# Shaping a nanobody against a strand and helix of archease

The nanobody in this study covered a patch of bacterial archease where a β-strand runs beside a helix. The strand offered exposed backbone and a row of nonpolar side chains, the helix added leucine, valine and glutamine, and charged residues lay around the edges. All structures and binding outcomes here were computed rather than measured.

The archease target: MSEHTGYEILEHTADKGVRAWGRTLEELFENASRGMYRLVVDPAGKQADVILPVQVEVPDPLDRSDLLVKWLRELIYLTDVQKVVFIDFTVHRVTETTVEGEARGVTVQDNSMLDGAPVKAVTYHGLRLEQTPKGWEAEFYVYV

The starting nanobody: EVQLVESGGGLVQAGGSLRLSCVASGITLSNSYTAWYRQPPGNERDWVATIYRGLTLYADSVKGRFTVSRDNAKNTLYLQMNSLEPEDTATYYCWDQLNAIWGQGTLVTVSS

This is the structural model for those sequences.
């Protein structure tokens, strides 16, 4: 990962954690998504066969971290109901109330196609999203 | 029986328009990611357009010329194709992700 954009998995806790950063909010949301799904699947060598538009609207958000949680939860929801594990993400726009983008993934019939456990939930515990001199950084935790 | 049936293909001159329909039976399209794909003669099947819960995406090659839509009351997916080019010649298929099913296809031929 580059110093300006990327993610890392936080391995020293009982819950699975992800730290992500980007030069823009859009890049941050993309990298947060990549980090969360890296817990589920290794994208290397996989070809997406589904391209799905994703949009989240939060009319009265507490802050940008609320948007991030709602975005990540929508991806988990779509994985469950559309039987798709995402391997690539494009976030086009993050406003004060909306996130718009698309996700590309692989159709899955059962969990044997996964490299890790599916993510069950994204929590607010330990959640942060901050502007930094280099752009934006977030940290969040999931149950698997 | 679960099936998707495409119709509306045919021969059209370049610059013309066609509207394709995909009627679903035995399943409900409104709950699912649905999409149009096409297979040009001698080539692989390519993604064309997606609709999910009113949101749409298009391949770069058709953006601005094609419009995907769905009529939930008729359980029908549509593809409006305008400003057709010879490169649009292909068999067009509809796809329903939730049930993992293809239609039989409808041939579109665009002559120069």
């Amino acid at each position: 990962m580059s110093e300006h954009t990327g993610y890392e998995i936080l391995e020293h806790t009982a819950d699975k954690g992800v730290r992500a950063w980007g030069r823009t909010l859009e890049e941050l949301f993309e990298n947060a998504s990549r980090g969360m799904y890296r817990l589920v699947v290794d994208p290397a060598g996989k070809q997406a066969d589904v391209i799905l538009p994703v949009q989240v609207e939060v009319p009265d958000p507490l802050d940008r971290s609320d948007l991030l949680v709602k975005w990540l939860r929508e991806l988990i929801y779509l994985t469950d109901v559309q039987k798709v594990v995402f391997i690539d993400f494009t976030v086009h726009r993050v406003t004060e109330t909306t996130v718009e983008g698309e996700a590309r993934g692989v159709t899955v019939q059962d969990n044997s196609m996964l490299d890790g456990a599916p993510v069950k939930a994204v929590t607010y515990h330990g959640l942060r999203l901050e502007q930094t001199p280099k752009g934006w950084e977030a940290e969040f935790y999931v149950y698997v | 029986e679960v099936q998707l049936v495409e119709s509306g293909g045919g021969l059209v001159q370049a610059g013309g328009s066609l509207r394709l329909s995909c009627v679903a039976s035995g399943i409900t399209l409104s709950n699912s990611y649905t999409a149009w794909y096409r297979q040009p003669p001698g080539n692989e099947r390519d993604w064309v357009a997606t609709i999910y819960r009113g949101l749409t995406l298009y391949a770069d090659s058709v953006k601005g010329r094609f419009t995907v839509s769905r009529d939930n009351a008729k359980n029908t997916l549509y593809l409006q194709m305008n400003s057709l080019e010879p490169e649009d010649t292909a068999t067009y298929y509809c796809w329903d992700q939730l049930n993992a099913i293809w239609g039989q296809g409808t041939l579109v031929t665009v002559s120069s």

Numbering is sequential along each chain, with no antibody scheme. Initially, binder Y33 in CDR1, framework W47, and Y52, L55 and L57 in CDR2 lay along target V50 to Q55. Binder Y37 hydrogen-bonded to the backbone of target D49, and binder Q97 in CDR3 to that of target Q82. Each variant was made from, and compared with, the best design so far, called the parent.

## 1. L57P

The L57P substitution severely compromised predicted affinity. Binder L57 had rested against target I51, L52, P53 and E102, but with proline no reliable complex emerged. Proline lacks a backbone NH and may have distorted the binder's strand. The parent stayed.

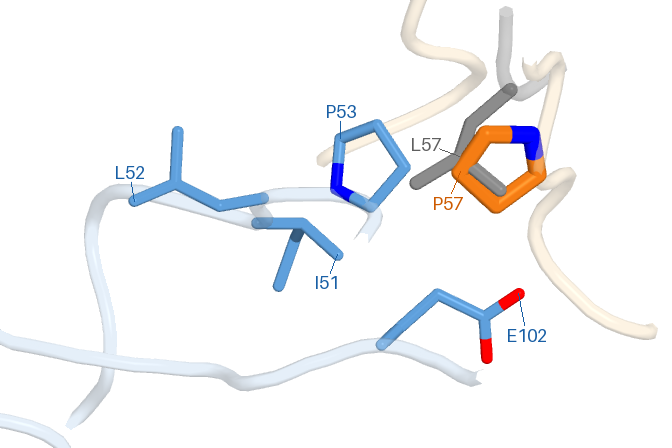
L57P beside target I51, L52, P53 and E102, with the old side chain gray, the new one orange and target residues blue. These views use one predicted model apiece and draw its polar contacts as dashes; the discussion ignores those that don't recur across predictions.

## 2. Y52D and L57I

Y52D with L57I was a large loss for predicted binding, and was dropped. Binder Y52 had covered target L52, P53 and L78, and the variant had no convincing placement. Aspartate probably suited that nonpolar patch poorly, though I57 may have shared the blame.

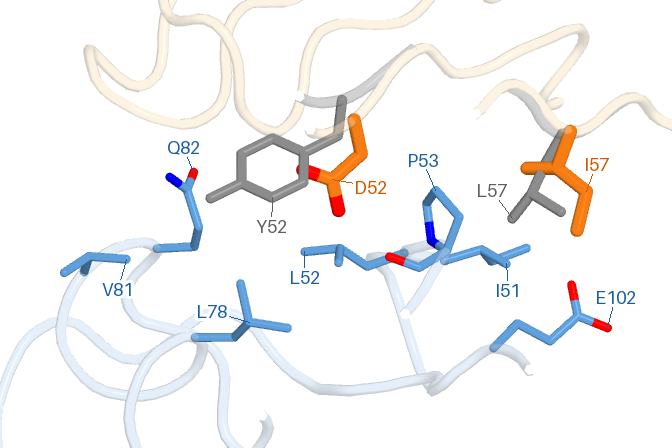
Y52D and L57I laid onto the parent's pose, near target I51, L52, P53 and L78.

## 3. T28D and L57V

With T28D and L57V, modelled binding was greatly enhanced. Binder position 28 made no lasting contact before or after, while V57 kept target I51, P53 and E102 but released L52.

Binder Y33 also moved its hydrogen bond from the backbone of target I51 to that of P53, and traded packing against V50 and I51 for P53 and L78. The shorter valine may have let the surfaces settle differently. Both substitutions were carried forward.

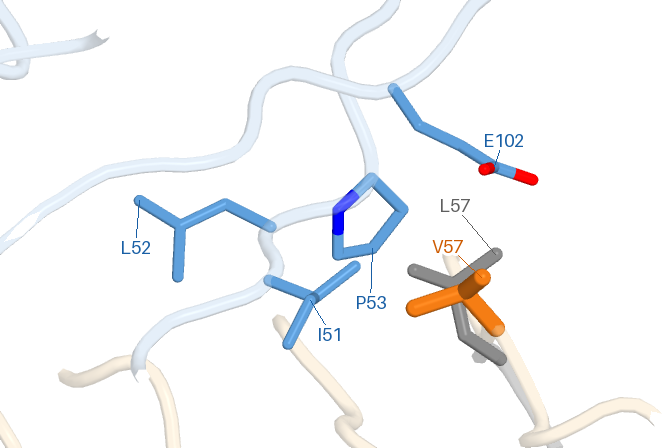
L57V beside target I51, L52, P53 and E102.

## 4. S32Y

When the binder took on S32Y, the result was a large loss of predicted binding. Either residue only grazed target Q82, but neighboring binder Y33 lost its hold on target P53 and L78, hydrogen bond included. The added ring may have displaced it. Serine stayed.

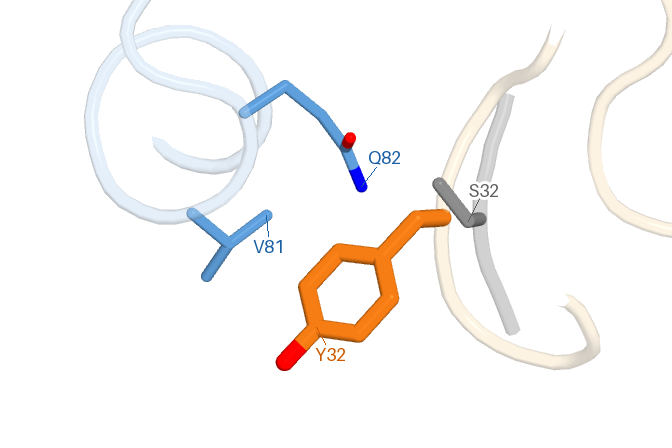
S32Y near target V81 and Q82.

## 5. V57L

The V57L reversion sharply reduced computed affinity. Leucine regained target L52, but binder Y33 stopped packing against target Q82, and binder T50 against target P53. Because binder D28 remained, this isolated the value of valine, which was kept. Its smaller size probably helped other residues reach the target.

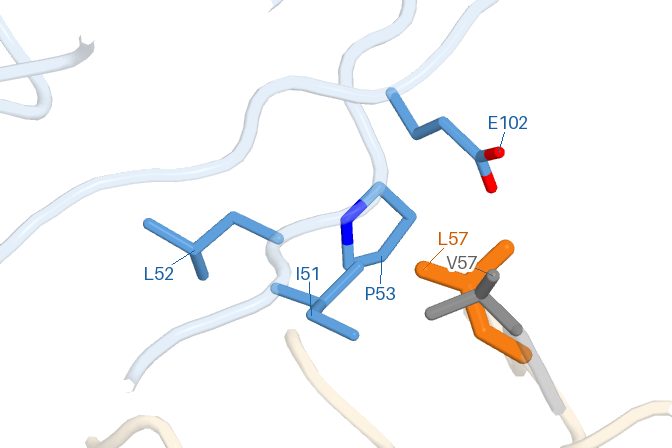
V57L beside target I51, L52, P53 and E102.

## 6. L55Y and V57I

L55Y with V57I was a heavy loss for modelled binding. Binder L55 had lain along target P53, V54 and Q55, adjoining the patch under binder V57. Added bulk could explain why no dependable complex formed, but neither substitution was isolated, and neither was kept.

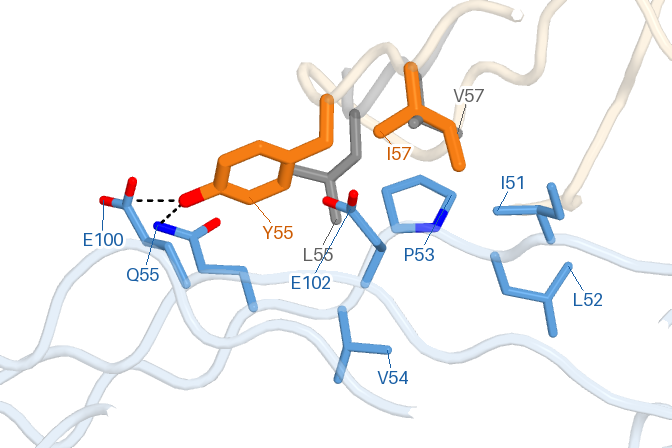
L55Y and V57I along target I51 to Q55, with E100 and E102.

## 7. L98K

In the L98K variant, predicted binding was greatly diminished. Binder L98 in CDR3 had made a nonpolar contact with target V81. With lysine in this parent, the binder's position was uncertain, leaving no contacts to explain the loss. The parent stood.

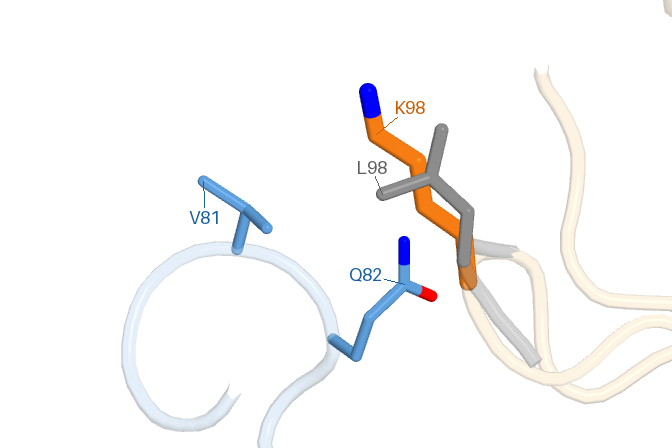
L98K near target V81 and Q82.

## 8. Q97V

Giving the binder Q97V resulted in weaker computed binding. Glutamine had packed against target V50, Q82 and V84 and hydrogen-bonded to T107 and the Q82 backbone. Valine's side chain cannot form such bonds, and here it only skimmed the surface. The parent was unchanged.

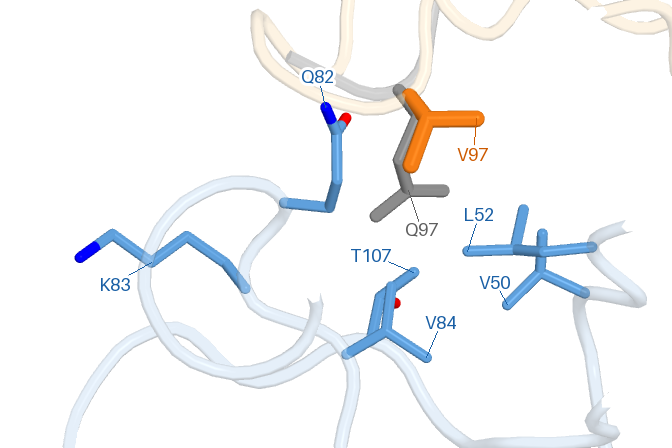
Q97V among target V50, L52, Q82, V84 and T107.

## 9. V57A

The V57A substitution badly compromised predicted affinity and gave no trustworthy complex. A lone methyl group was probably too small to span target I51, P53 and E102. With leucine apparently too large, valine stayed.

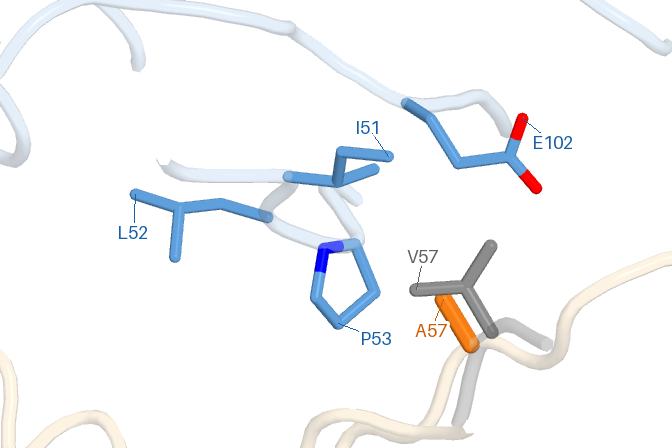
V57A beside target I51, L52, P53 and E102.

## 10. Q97V and L98K

Q97V with L98K was a gain for predicted binding, although each had hurt alone. Binder V97 gave up glutamine's hydrogen bonds and settled against target L52, while binder K98 only brushed target V81 and Q82. Binder W95 also gained contact with target T107.

The adjacent changes may have allowed a CDR3 arrangement that neither supported separately. The pair entered the parent.

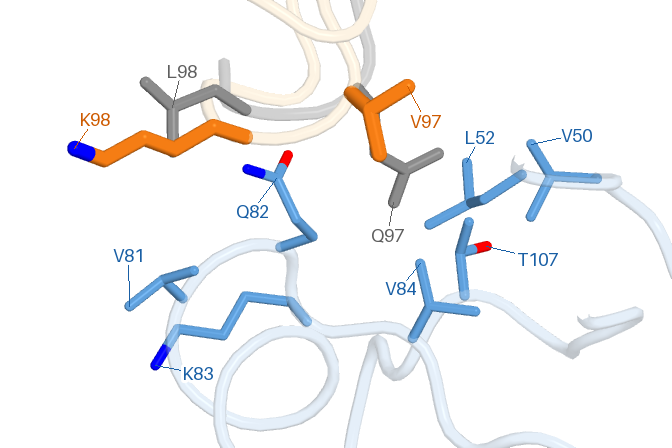
Q97V and L98K among target L52, V81, Q82, V84 and T107.

## 11. G54S

With G54S, modelled binding was enhanced, and serine was kept. Neither residue touched the target consistently, so direct contacts did not explain the gain. Serine is less flexible than glycine and might have steadied CDR2.

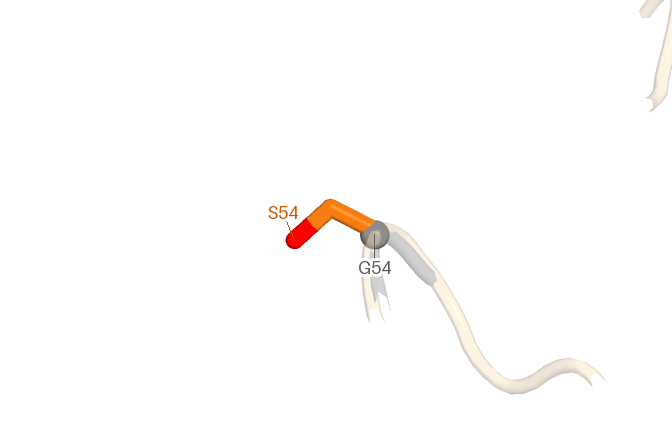
G54S, with no target residue close enough to draw.

## 12. Y33E and T56D

When the binder took on Y33E and T56D, predicted binding fell steeply and no clear docking remained. Binder Y33 had covered target L52, P53, L78 and Q82, whereas binder T56 hardly reached target P53. Replacing the ring with a charge seemed the likelier cause, though the pair left that unproven. Both were discarded.

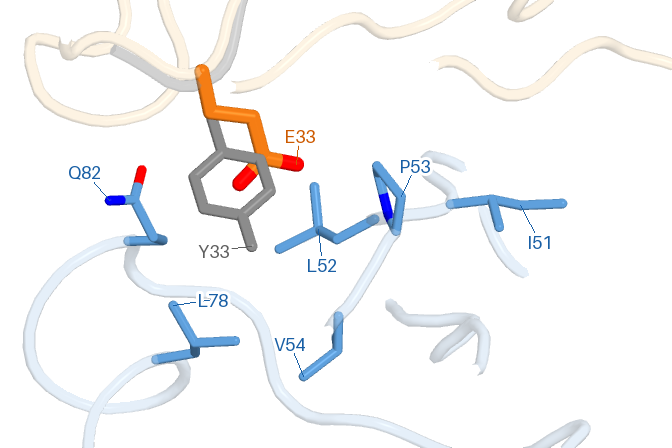
Y33E laid onto the parent's pose, near target L52, P53, L78 and Q82.

## 13. K98N

The K98N substitution lowered computed affinity. In the current parent, binder K98 leaned on target V81 and hydrogen-bonded through its own backbone to target Q82. Asparagine made only glancing contacts, perhaps because it lacks lysine's long hydrocarbon stem. Lysine stayed.

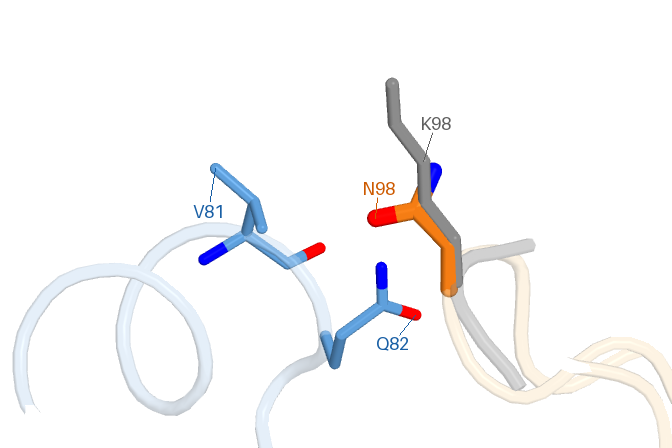
K98N near target V81 and Q82.

## 14. Y33F and L55I

Y33F with L55I was a large loss for predicted binding. Both positions kept their packing partners, but phenylalanine had no hydroxyl to bond with the backbone of target P53. Binder W95 also lost target T107, and binder K98 lost target V81. The missing bond was a plausible cause, although I55 could have contributed. Neither was retained.

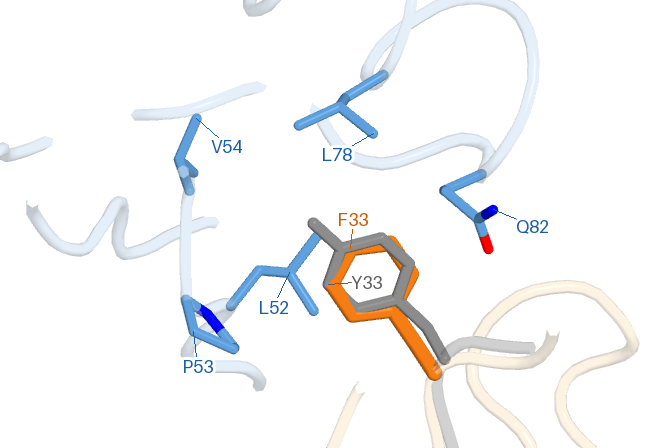
Y33F among target L52, P53, L78 and Q82.

## 15. Y33L

In the Y33L variant, modelled binding was sharply diminished. Leucine kept target L52 and Q82 but lost L78, P53 and the hydrogen bond, and binder K98 lost its bond to target Q82. New contacts from binder T50, Y52 and V57 did not compensate, suggesting that nonpolar packing alone was insufficient. Tyrosine stayed.

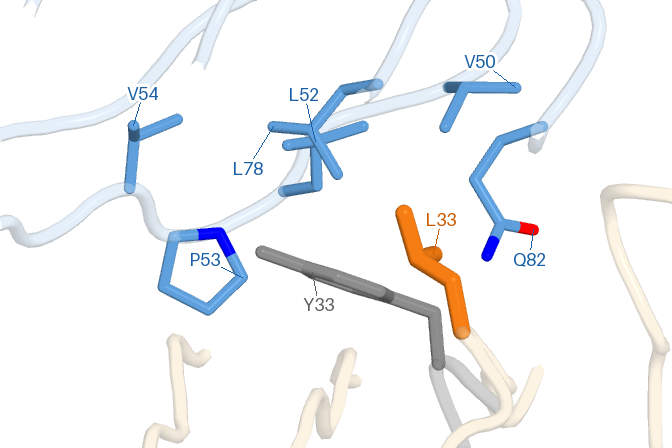
Y33L among target L52, P53, L78 and Q82.

## 16. V57A and V97D

Giving the binder V57A and V97D resulted in far weaker predicted binding, with no credible complex. Alanine had already hurt alone, and aspartate would put a charge near nonpolar target L52 and V84. Either could have been responsible, and both were dropped.

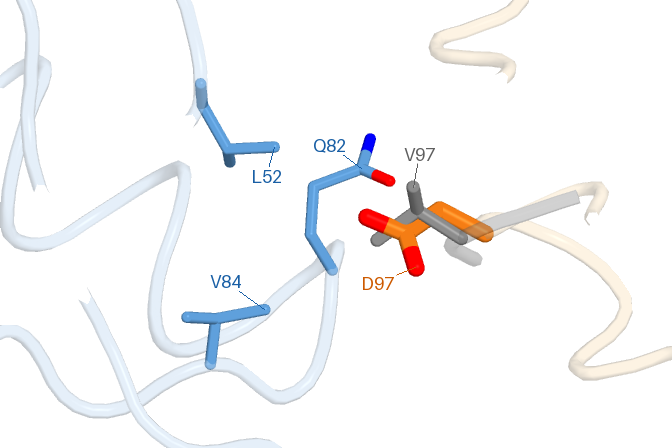
V97D laid onto the parent's pose, near target L52, Q82 and V84.

## 17. V57L and K98L

The V57L and K98L substitutions strongly compromised computed affinity. Binder L57 reached the same target residues as valine, while binder L98 packed against target Q82 but lacked lysine's backbone bond and its contact with target V81. The loss echoed the earlier V57L result, though L98 may have added to it. The parent stood.

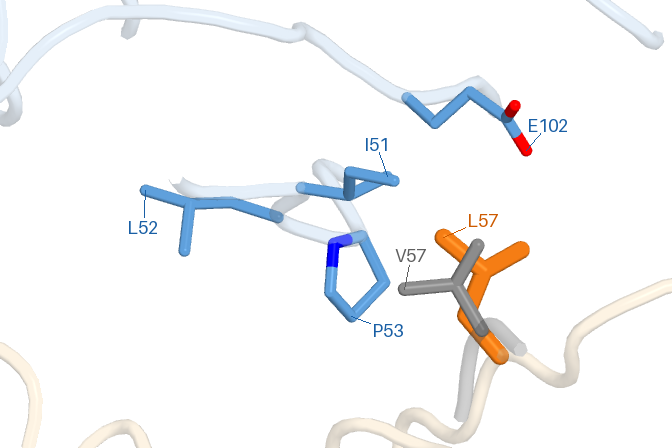
V57L beside target I51, L52, P53 and E102.

## 18. W95S

W95S was a gain for predicted binding, and was kept. Binder W95 had rested on target T107, whereas serine made no persistent contact, so the contacts did not account for the improvement. Removing the bulky ring may have given CDR3 room to settle.

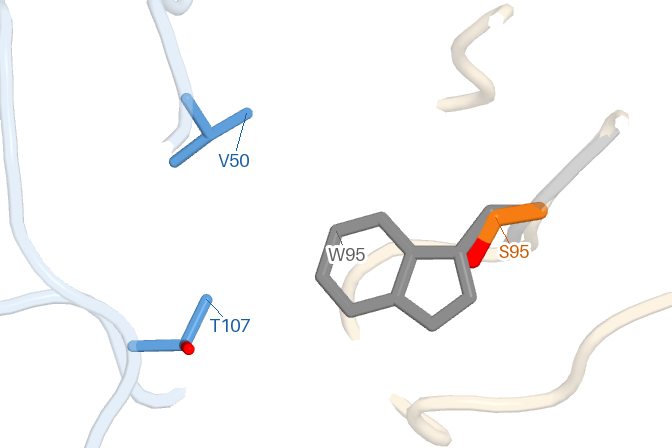
W95S near target V50 and T107.

## What archease wants from a binder

Variant 18 was the best design, with far better predicted binding than the start. It carried T28D, G54S, L57V, W95S, Q97V and L98K.

The final nanobody: EVQLVESGGGLVQAGGSLRLSCVASGIDLSNSYTAWYRQPPGNERDWVATIYRSLTVYADSVKGRFTVSRDNAKNTLYLQMNSLEPEDTATYYCSDVKNAIWGQGTLVTVSS

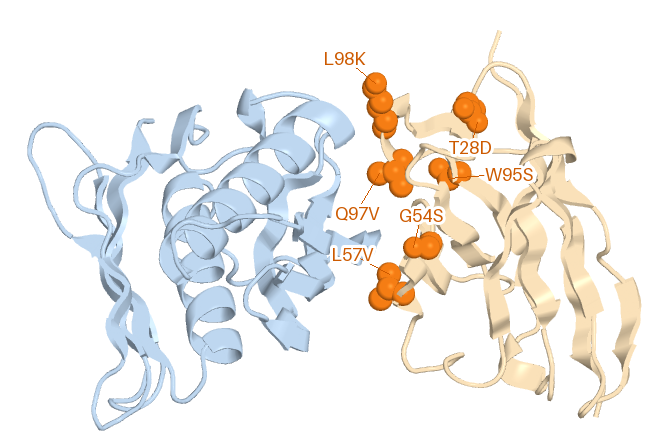
The final complex, with the target pale blue, the binder pale orange and side chains that differ from the start as orange spheres.

The predictions favored tyrosine at binder position 33, with its ring against target L52, P53, L78 and Q82 and its hydroxyl bonded to the P53 backbone. At binder position 57 they favored valine over leucine or alanine for covering target I51, P53 and E102. Binder L55 extended the packing to target Q55. Binder Y37, W47 and T50 held target D49 to P53 through packing and bonds to its backbone, though these three were never varied.

In CDR3, the predictions favored V97 and K98 as a pair, with valine on target L52 and lysine along target V81 and Q82. They also preferred serine at binder positions 54 and 95, despite its lack of steady target contact.

They disfavored replacing binder Y33, crowding it with tyrosine at 32, putting proline at 57 or shortening K98 to asparagine. Variants with acidic residues facing the nonpolar patch also fared poorly in the models, although each carried a second substitution.